# Fitting an antibody to a Zf-HC2 domain-containing protein

A surface that mixes hydrocarbon with charge poses a chemical problem: covering nonpolar groups is favorable, but stripping water from charged ones is costly. This largely helical site, on a Zf-HC2 domain-containing protein from Burkholderiaceae, has both.

Target sequence: MSGEMLTCREIHRLIVERLDRTLSTEEESYVAQHIATCAGCLVFCEQMAAIRKACEALKEGRVHWDDTK

Starting antibody Fv: VH: QVQLQQSGPRLVRPSQTLSLTCAISGDSSPLIIVILSWIRQSPSRGLEWLGRTPYSGGGLNDYAVSVKSRITVNPDTSRNQFTLQLNSVTPEDTALYYCARSDFDLREDTFGYFKYWGQGTLVTVSS VL: QSALTQPASVSGSPGQSITISCTGTSSAVSGSGFVNWYQQHPDKAPKVLLYEDSKRASGVSSRFSGSKSGNTASLTISGLQAEDQADYHCSSSGLNGVHVFGGGTKLTVL

Co-folded model of the target and the binder:
């Protein structure tokens, strides 16, 4: 743990896994530390967050669009 | 309370470099990625985003195409500040310059909006 | 020219509702991009009202609401009040780390 550094590939894997599971506190810390110093990984994390939210909006739109009739 | 306090010259001559500083204070969290931007405003162009940097990193920054050949944004965590340098200015660079902070909150996945703004610095480029 | 188009001005009377549009490309508005809205009073910095198309920032009145349909995002202000007189800016945070702003809309309360 102490002194451990994850590669961009390993961080990208964790960012993708965040779509389907809750990362541990340690894993979130590795992601936060890495994207704070790597603009490419920051943009990738933003893109994955936007994808997750777009998917949630589509599911909610299909469920909720009839509620206002 | 997050605060952004700007400083820098208000008059710059054409062909010189515009340099502005933004001092940052207030809380941060391990799971919030602080991202710092410069934005300018003029009557002819409205609000114009210029570029951004993660606060704690010195890595690759994102810059607007219109200025990317002339701009540098640098964080300075030892002084709790970040800077704008815009080279080779012309009168068209006359504007009200803001620094702004957006947070990528990893626990809520919120990002991409400017939650905190500096007070603004009106910079005039003229002879 | 701005990639996001807003009307230059809008007016309304106290108590009325008004809507400000923000139209752009599909990648800026209807795709994965998020539209944010800022209010700016004279001689003040902008203040975020809405983010992620429709989420209200902390302390923002429920009189402010947002929606998005096709390539157009909309800010609606209900129960118009004198203090709502300000400039309103939309922005898009594209997926490439680049931000764009609309040209701004001046709201006059008559």
């Amino acid at each position: 743990m102490s002194g451990e550094m994850l590669t961009c590939r390993e961080i990208h894997r964790l960012i993708v896994e965040r779509l389907d599971r809750t990362l541990s506190t340690e894993e979130e810390s590795y992601v936060a530390q890495h994207i704070a110093t790597c603009a490419g990984c920051l943009v990738f994390c933003e893109q994955m967050a936007a994808i997750r939210k777009a998917c949630e909006a589509l599911k909610e739109g299909r469920v909720h669009w009839d509620d206002t009739k | 309370q997050v605060q952004l306090q700007q400083s820098g010259p208000r008059l710059v001559r054409p062909s010189q470099t515009l340099s502005l500083t933004c001092a940052i204070s207030g809380d941060s969290s391990p799971l919030i990625i602080v991202i710092l931007s410069w934005i300018r405003q003029s009557p002819s162009r409205g609000l114009e985003w210029l570029g951004r940097t993660p606060y704690s990193g010195g890595g690759l920054n994102d810059y607007a195409v219109s200025v990317k050949s002339r701009i540098t944004v640098n964080p300075d965590t030892s002084r709790n500040q970040f800077t704008l340098q815009l080279n080779s200015v012309t009168p068209e660079d006359t504007a009200l310059y803001y620094c702004a902070r957006s947070d990528f909150d990893l626990r809520e996945d919120t990002f991409g909006y400017f939650k905190y703004w500096g007070q603004g610095t009106l910079v005039t480029v003229s002879s | 020219q701005s990639a996001l188009t807003q009307p230059a001005s809008v007016s309304g009377s106290p108590g009325q509702s008004i809507t400000i549009s923000c139209t752009g490309t599909s990648s800026a508005v209807s795709g994965s991009g998020f539209v944010n809205w800022y209010q700016q009073h004279p001689d003040k910095a902008p203040k975020v009202l809405l983010y992620e198309d429709s989420k209200r920032a902390s302390g923002v009145s429920s009189r402010f609401s947002g929606s998005k349909s096709g390539n157009t995002a909309s800010l609606t202000i209900s129960g118009l009040q004198a203090e709502d007189q300000a400039d309103y800016h939309c922005s898009s945070s594209g997926l490439n780390g680049v931000h764009v702003f609309g040209g701004g809309t001046k709201l006059t309360v008559l």

Numbering runs sequentially along each chain and follows no antibody scheme. All structures are computed, and changes in binding come from a model's assessment of each variant's interface, not from measurement. Each trial modifies the baseline, the best design so far, and is ranked against it.

## The heavy and light loops around the site

What happens with glutamine in place of heavy Glu108 in CDR-H3 and glutamate in place of light Phe34 in CDR-L1?

Prediction: Affinity falls sharply in silico. In the baseline, heavy Glu108 only grazes target Lys53, while light Phe34 rests against target Ala50 and Lys53. The variant cannot be placed reliably. Trading an aromatic contact for a charge may be costly, but neither substitution is tested alone.

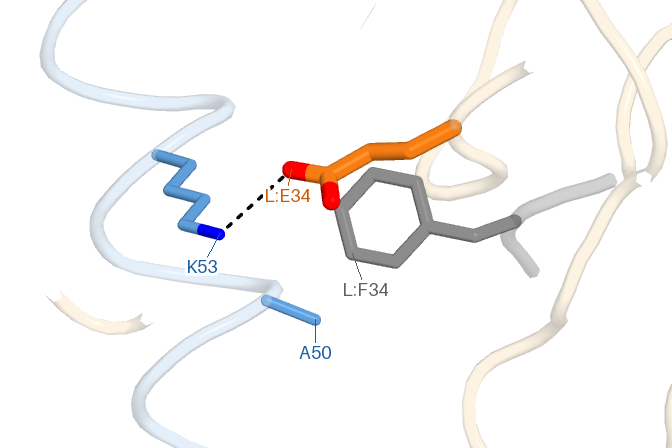
Glutamate (orange) in place of light Phe34 (gray), with target Ala50 and Lys53 in blue. The close-ups each come from a single predicted structure, whose polar contacts are dashed; the text follows the consensus of the predictions, so the two can differ.

How does the design fare with tyrosine in place of heavy Asp109 in CDR-H3 and lysine in place of light Gly97 in CDR-L3?

Prediction: It is a poorer predicted binder, with an uncertain arrangement. Heavy Asp109 forms salt bridges with target Arg18 and Arg52, lies against Ala49 and has a backbone hydrogen bond to Lys53. Light Gly97 merely skims target Val43 and Glu46. Neutral tyrosine cannot replace the salt bridges, a plausible cause, though the lysine may contribute.

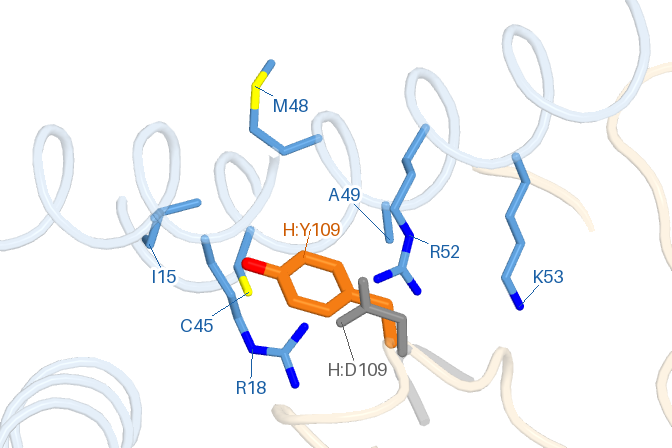
Tyrosine in place of heavy Asp109, with target Arg18, Ala49, Arg52 and Lys53.

What does aspartate in place of heavy Leu60 do in CDR-H2?

Prediction: The variant outperforms the baseline in silico and replaces it. Leucine packs against target Ala39, which the shorter aspartate hardly reaches, and heavy Ser56 gains contact with target Ala36. A more polar residue here may let the loop settle differently.

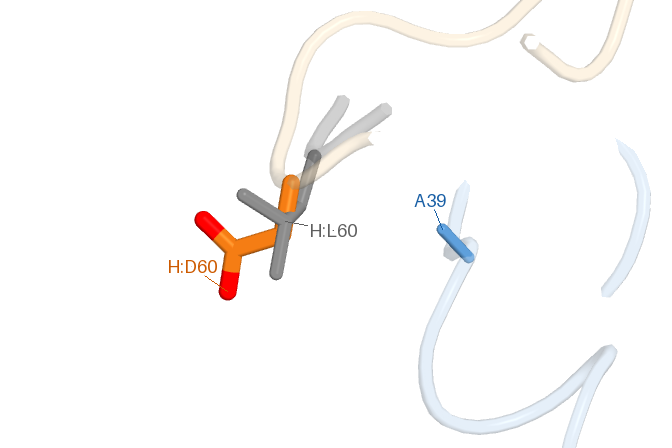
Aspartate in place of heavy Leu60, with target Ala39.

What follows from tyrosine in place of both heavy Phe104, in CDR-H3, and light Phe34?

Prediction: Modelled affinity falls. Heavy Phe104 lies against target Leu42, Cys45 and Glu46. Tyrosine adds a hydrogen bond to the Cys45 backbone but loses Leu42, while light Tyr34 only brushes target Ala50 and Lys53. The new bond apparently fails to repay the looser packing, though either hydroxyl could be responsible.

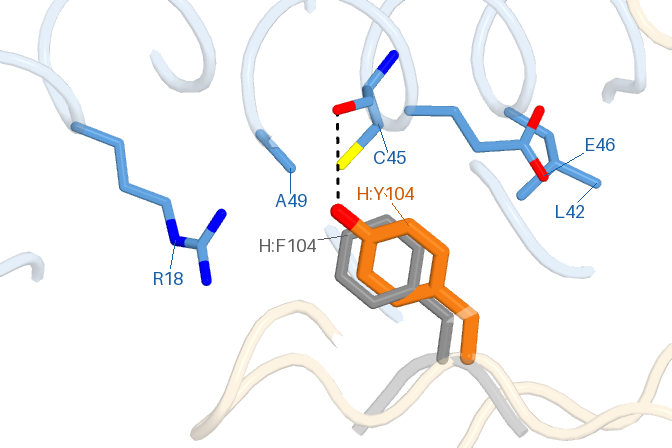
Tyrosine in place of heavy Phe104, with target Leu42, Cys45 and Glu46.

How does phenylalanine in place of light Leu95, in CDR-L3, compare?

Prediction: Computed affinity is about the same, and leucine stays. Both residues touch target Gln47 and hydrogen-bond to it through the backbone, though phenylalanine loses contact with target Ala50. A backbone bond need not depend on the side chain, which may explain the tolerance.

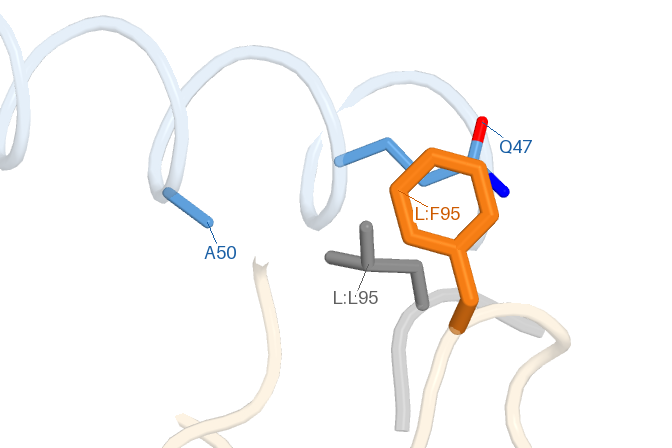
Phenylalanine in place of light Leu95, with target Gln47 and Ala50.

## The heavy loops and the neighboring charges

What about lysine in place of heavy Arg52 in CDR-H2, together with leucine in place of heavy Asp109?

Prediction: This is a far poorer predicted binder, with no dependable structure for the complex. Heavy Arg52 pairs with target Glu46 and leans on Leu42. Lysine keeps that positive charge but changes its reach, while leucine removes the acid facing target Arg18 and Arg52. Either could disrupt charge pairing.

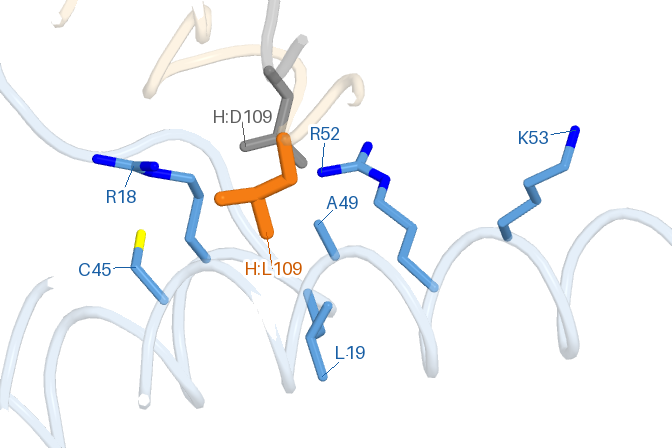
Leucine in place of heavy Asp109, with target Arg18, Ala49, Arg52 and Lys53.

What comes of lysine in place of heavy Ser56 in CDR-H2 and tyrosine in place of heavy Leu106 in CDR-H3?

Prediction: The pair underperforms badly in silico. Heavy Ser56 sits against target Ala36, and heavy Leu106 against target Ala32 and Ile35. Both replacements are larger, so crowding is possible, but the variant's placement is too uncertain to show it.

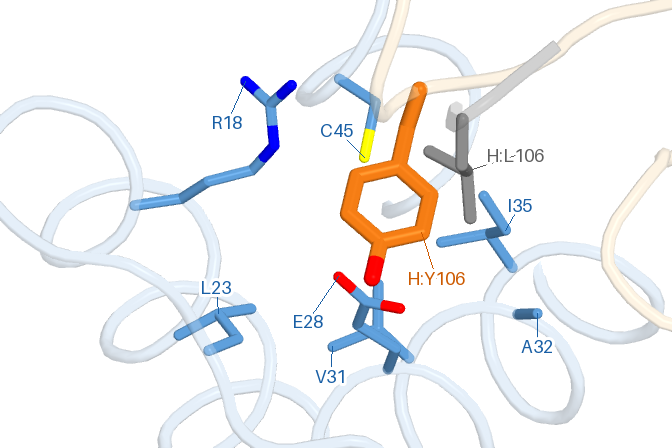
Tyrosine in place of heavy Leu106, with target Arg18, Val31, Ala32 and Ile35.

How do valine in place of heavy Ile33 in CDR-H1 and serine in place of heavy Gly58 in CDR-H2 fare?

Prediction: Modelled affinity rises, and both enter the baseline. Valine keeps isoleucine's contacts with target Ala32, Ile35 and Ala36, and serine, like glycine, scarcely meets target Thr37. Nearby, heavy Ser56 exchanges packing against target Ala36 for a backbone-to-backbone hydrogen bond and now rests on Thr37. Heavy Leu106 gains target Val31. The loops may seat better, though the credit cannot be divided.

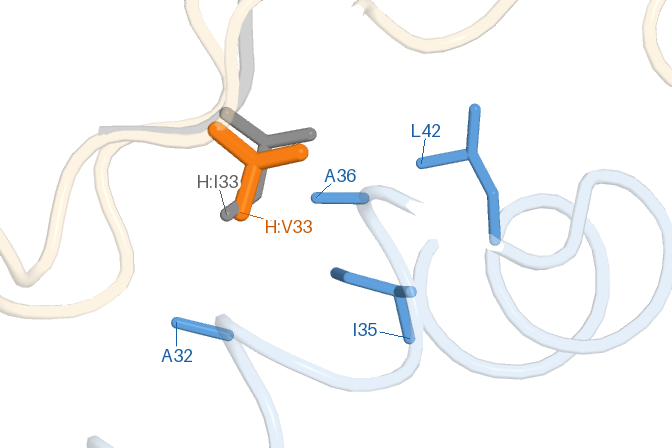
Valine in place of heavy Ile33, with target Ala32, Ile35, Ala36 and Leu42.

What happens with isoleucine in place of heavy Leu31 in CDR-H1 and arginine in place of light Glu52 in CDR-L2?

Prediction: Computed affinity falls steeply. Heavy Ile31 gives up leucine's contact with target Glu28 and only grazes Ala32. Light Glu52 has a salt bridge to target Lys53, whereas arginine finds no lasting partner. Light Asp53 takes over the bridge, but light Lys68 brings positive charge near that same lysine. Heavy Phe104 also loses target Glu46 and Ala49, and heavy Ser56 loses target Thr37. The charge reversal or the altered branching may unsettle the wider interface.

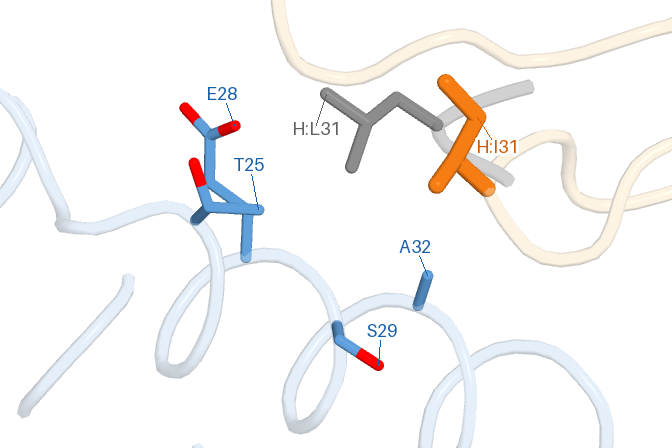
Isoleucine in place of heavy Leu31, with target Glu28, Ser29 and Ala32.

What is the effect of tyrosine in place of heavy Ser58 and asparagine in place of heavy Asp109?

Prediction: The variant greatly underperforms in silico and has no trustworthy placement. Asparagine resembles aspartate in shape but lacks the charge to pair with target Arg18 and Arg52. That suggests the acid matters, although tyrosine also adds bulk where heavy Ser58 just reaches target Thr37.

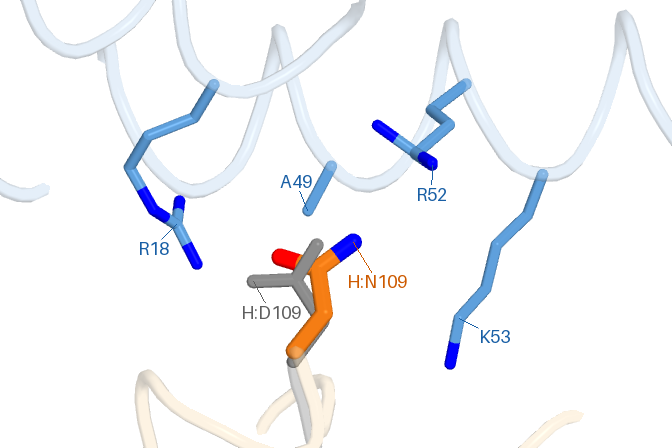
Asparagine in place of heavy Asp109, with target Arg18, Ala49, Arg52 and Lys53.

## CDR-H3 against the helices

What does tyrosine in place of heavy Leu106 do alone?

Prediction: It makes a poorer predicted binder. Leucine packs against target Val31 and Ala32. Tyrosine keeps the backbone hydrogen bond to target Arg18, bonds to it through the side chain too, and touches Arg18, Glu28, Val31 and Cys45, but leaves Ala32. Meanwhile heavy Arg52 loses target Leu42, and heavy Gly57 loses its backbone bond to target Ala36. Accommodating the ring seems to cost more than its contacts return.

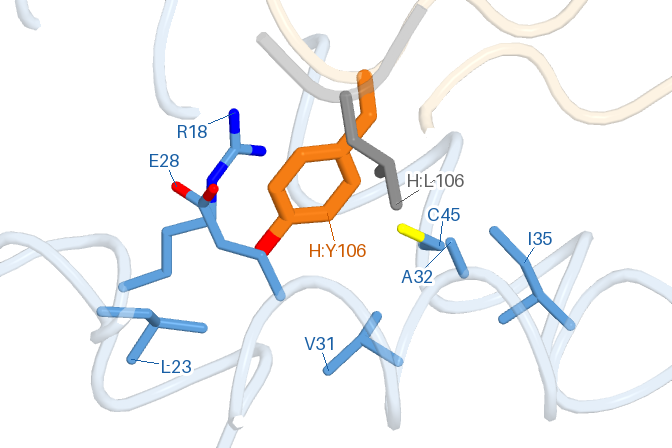
Tyrosine in place of heavy Leu106, with target Arg18, Glu28, Val31, Ala32 and Cys45.

How do tyrosine in place of heavy Arg52 and asparagine in place of heavy Phe104 compare with the baseline?

Prediction: Expected affinity falls a long way, and the complex is uncertain. The pair removes both the charge facing target Glu46 and the ring that spans target Ile35, Leu42, Cys45, Glu46 and Ala49. Either loss could account for the result.

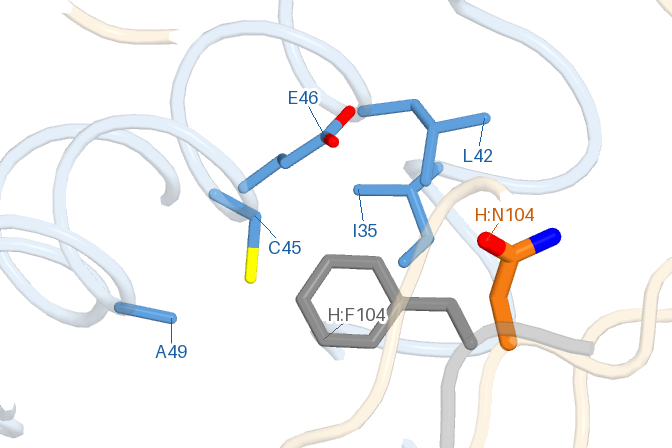
Asparagine in place of heavy Phe104, with target Ile35, Leu42, Cys45, Glu46 and Ala49.

What about leucine in place of heavy Phe104?

Prediction: The design underperforms by a wide margin in silico. Phenylalanine's broad packing shrinks to glancing contact with target Ile35 and Leu42. Leucine is also hydrophobic, so the ring's size and flat shape probably matter.

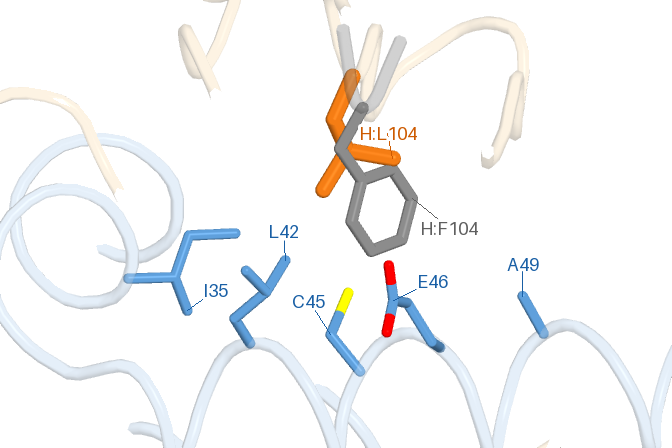
Leucine in place of heavy Phe104, with target Ile35, Leu42, Cys45, Glu46 and Ala49.

And arginine in place of heavy Phe104?

Prediction: It too is a much poorer predicted binder, and cannot be positioned with confidence. Although target Glu46 is close by, a flexible, charged side chain probably suits the ring's mostly nonpolar patch badly.

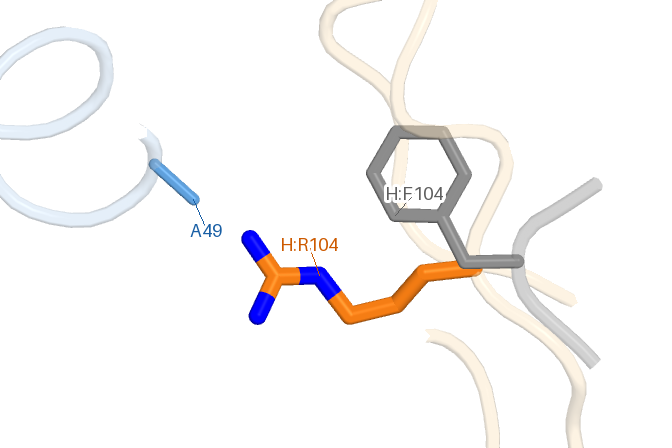
Arginine in place of heavy Phe104, with target Ala49 and the old binder overlaid on the new pose.

## The loops in and around the center

What follows from lysine in place of heavy Ser56 by itself?

Prediction: Modelled affinity holds about level, and serine stays. Lysine retains the backbone bond to target Ala36 and the packing against Thr37, though heavy Gly57 loses its own bond to that alanine. This tolerance hints that heavy Tyr106 is the greater burden when the two are combined, although that trial uses an earlier baseline.

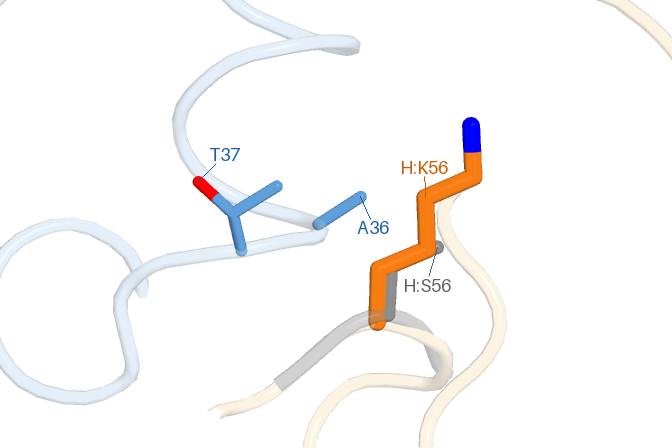
Lysine in place of heavy Ser56, with target Ala36 and Thr37.

What happens with alanine in place of both heavy Ile35 in CDR-H1 and heavy Pro54 in CDR-H2?

Prediction: Computed affinity falls sharply. Heavy Ile35 packs against target Leu42, but its replacement has no stable contact. Heavy Pro54 covers target Ala36 and Ala39, whereas alanine only skims Leu42. The antibody shifts: heavy Leu31 moves from target Glu28 to Gln33, and heavy Val33 from target Ala32 to Leu42. Isoleucine's bulk, proline's rigidity or both may keep the loops aligned.

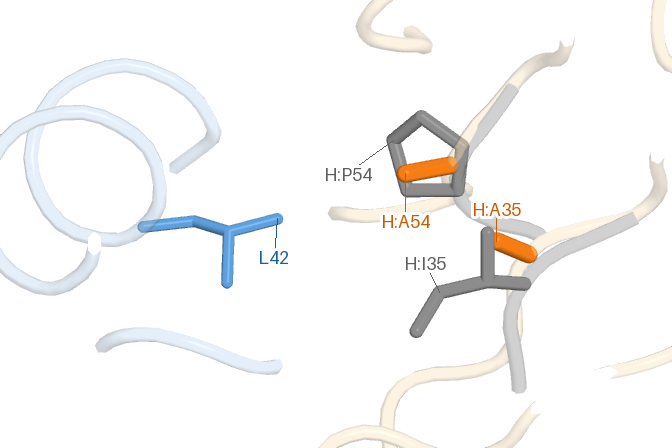
Alanine in place of heavy Pro54 and Ile35, with target Leu42 and the old binder overlaid on the new pose.

How does the design fare with threonine in place of heavy Glu108 and leucine in place of light Ser32 in CDR-L1?

Prediction: It outperforms in silico and becomes the baseline. Threonine, like glutamate, only grazes target Lys53. Light Ser32 hardly reaches target Ala50, while leucine packs against Ile51. That hydrophobic contact is a plausible source of the gain, but neither substitution is isolated.

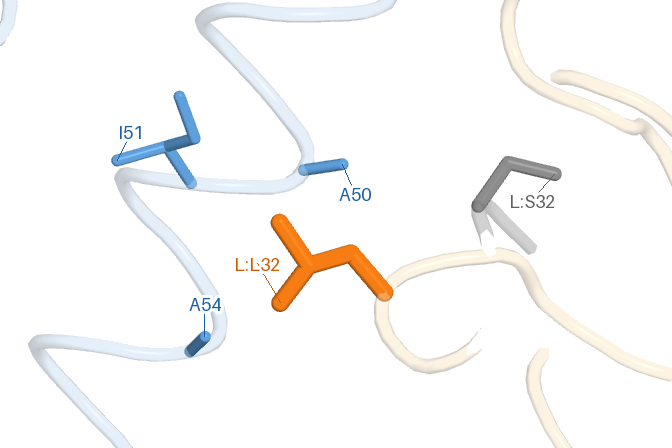
Leucine in place of light Ser32, with target Ala50, Ile51 and Ala54 and the old binder overlaid on the new pose.

## The whole interface

The best design in the series carries heavy Val33, Ser58, Asp60 and Thr108 with light Leu32. It is a far better predicted binder than the start, and its interface is modelled with confidence.

Final sequence: VH: QVQLQQSGPRLVRPSQTLSLTCAISGDSSPLIVVILSWIRQSPSRGLEWLGRTPYSGSGDNDYAVSVKSRITVNPDTSRNQFTLQLNSVTPEDTALYYCARSDFDLRTDTFGYFKYWGQGTLVTVSS VL: QSALTQPASVSGSPGQSITISCTGTSSAVSGLGFVNWYQQHPDKAPKVLLYEDSKRASGVSSRFSGSKSGNTASLTISGLQAEDQADYHCSSSGLNGVHVFGGGTKLTVL

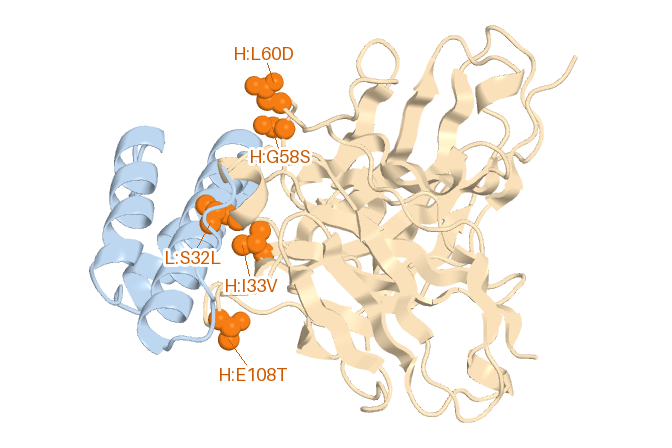
The final complex, with the target pale blue, the binder pale orange and side chains that differ from the start as orange spheres.

The predictions favor a nonpolar center flanked by matched charges. The clearest preference is for phenylalanine at heavy 104, against target Cys45, Glu46 and Ala49. Leucine is preferred to tyrosine at heavy 106, even though tyrosine touches more of the target.

Paired substitutions suggest, less directly, keeping heavy Asp109 opposite target Arg18 and Arg52, heavy Arg52 opposite target Glu46, and light Glu52 opposite target Lys53. They also support nonpolar packing from heavy Val33, Ile35 and Pro54 and from light Leu32 and Phe34. Aspartate is favored over leucine at heavy 60, while heavy 56 and light 95, which bond through their backbones, each tolerate the replacement tried.

The changes to avoid, on these predictions, are neutralizing or reversing the paired charges, replacing the central ring, trimming heavy Ile35 and Pro54 together, and adding bulk that gains local contacts at its neighbors' expense.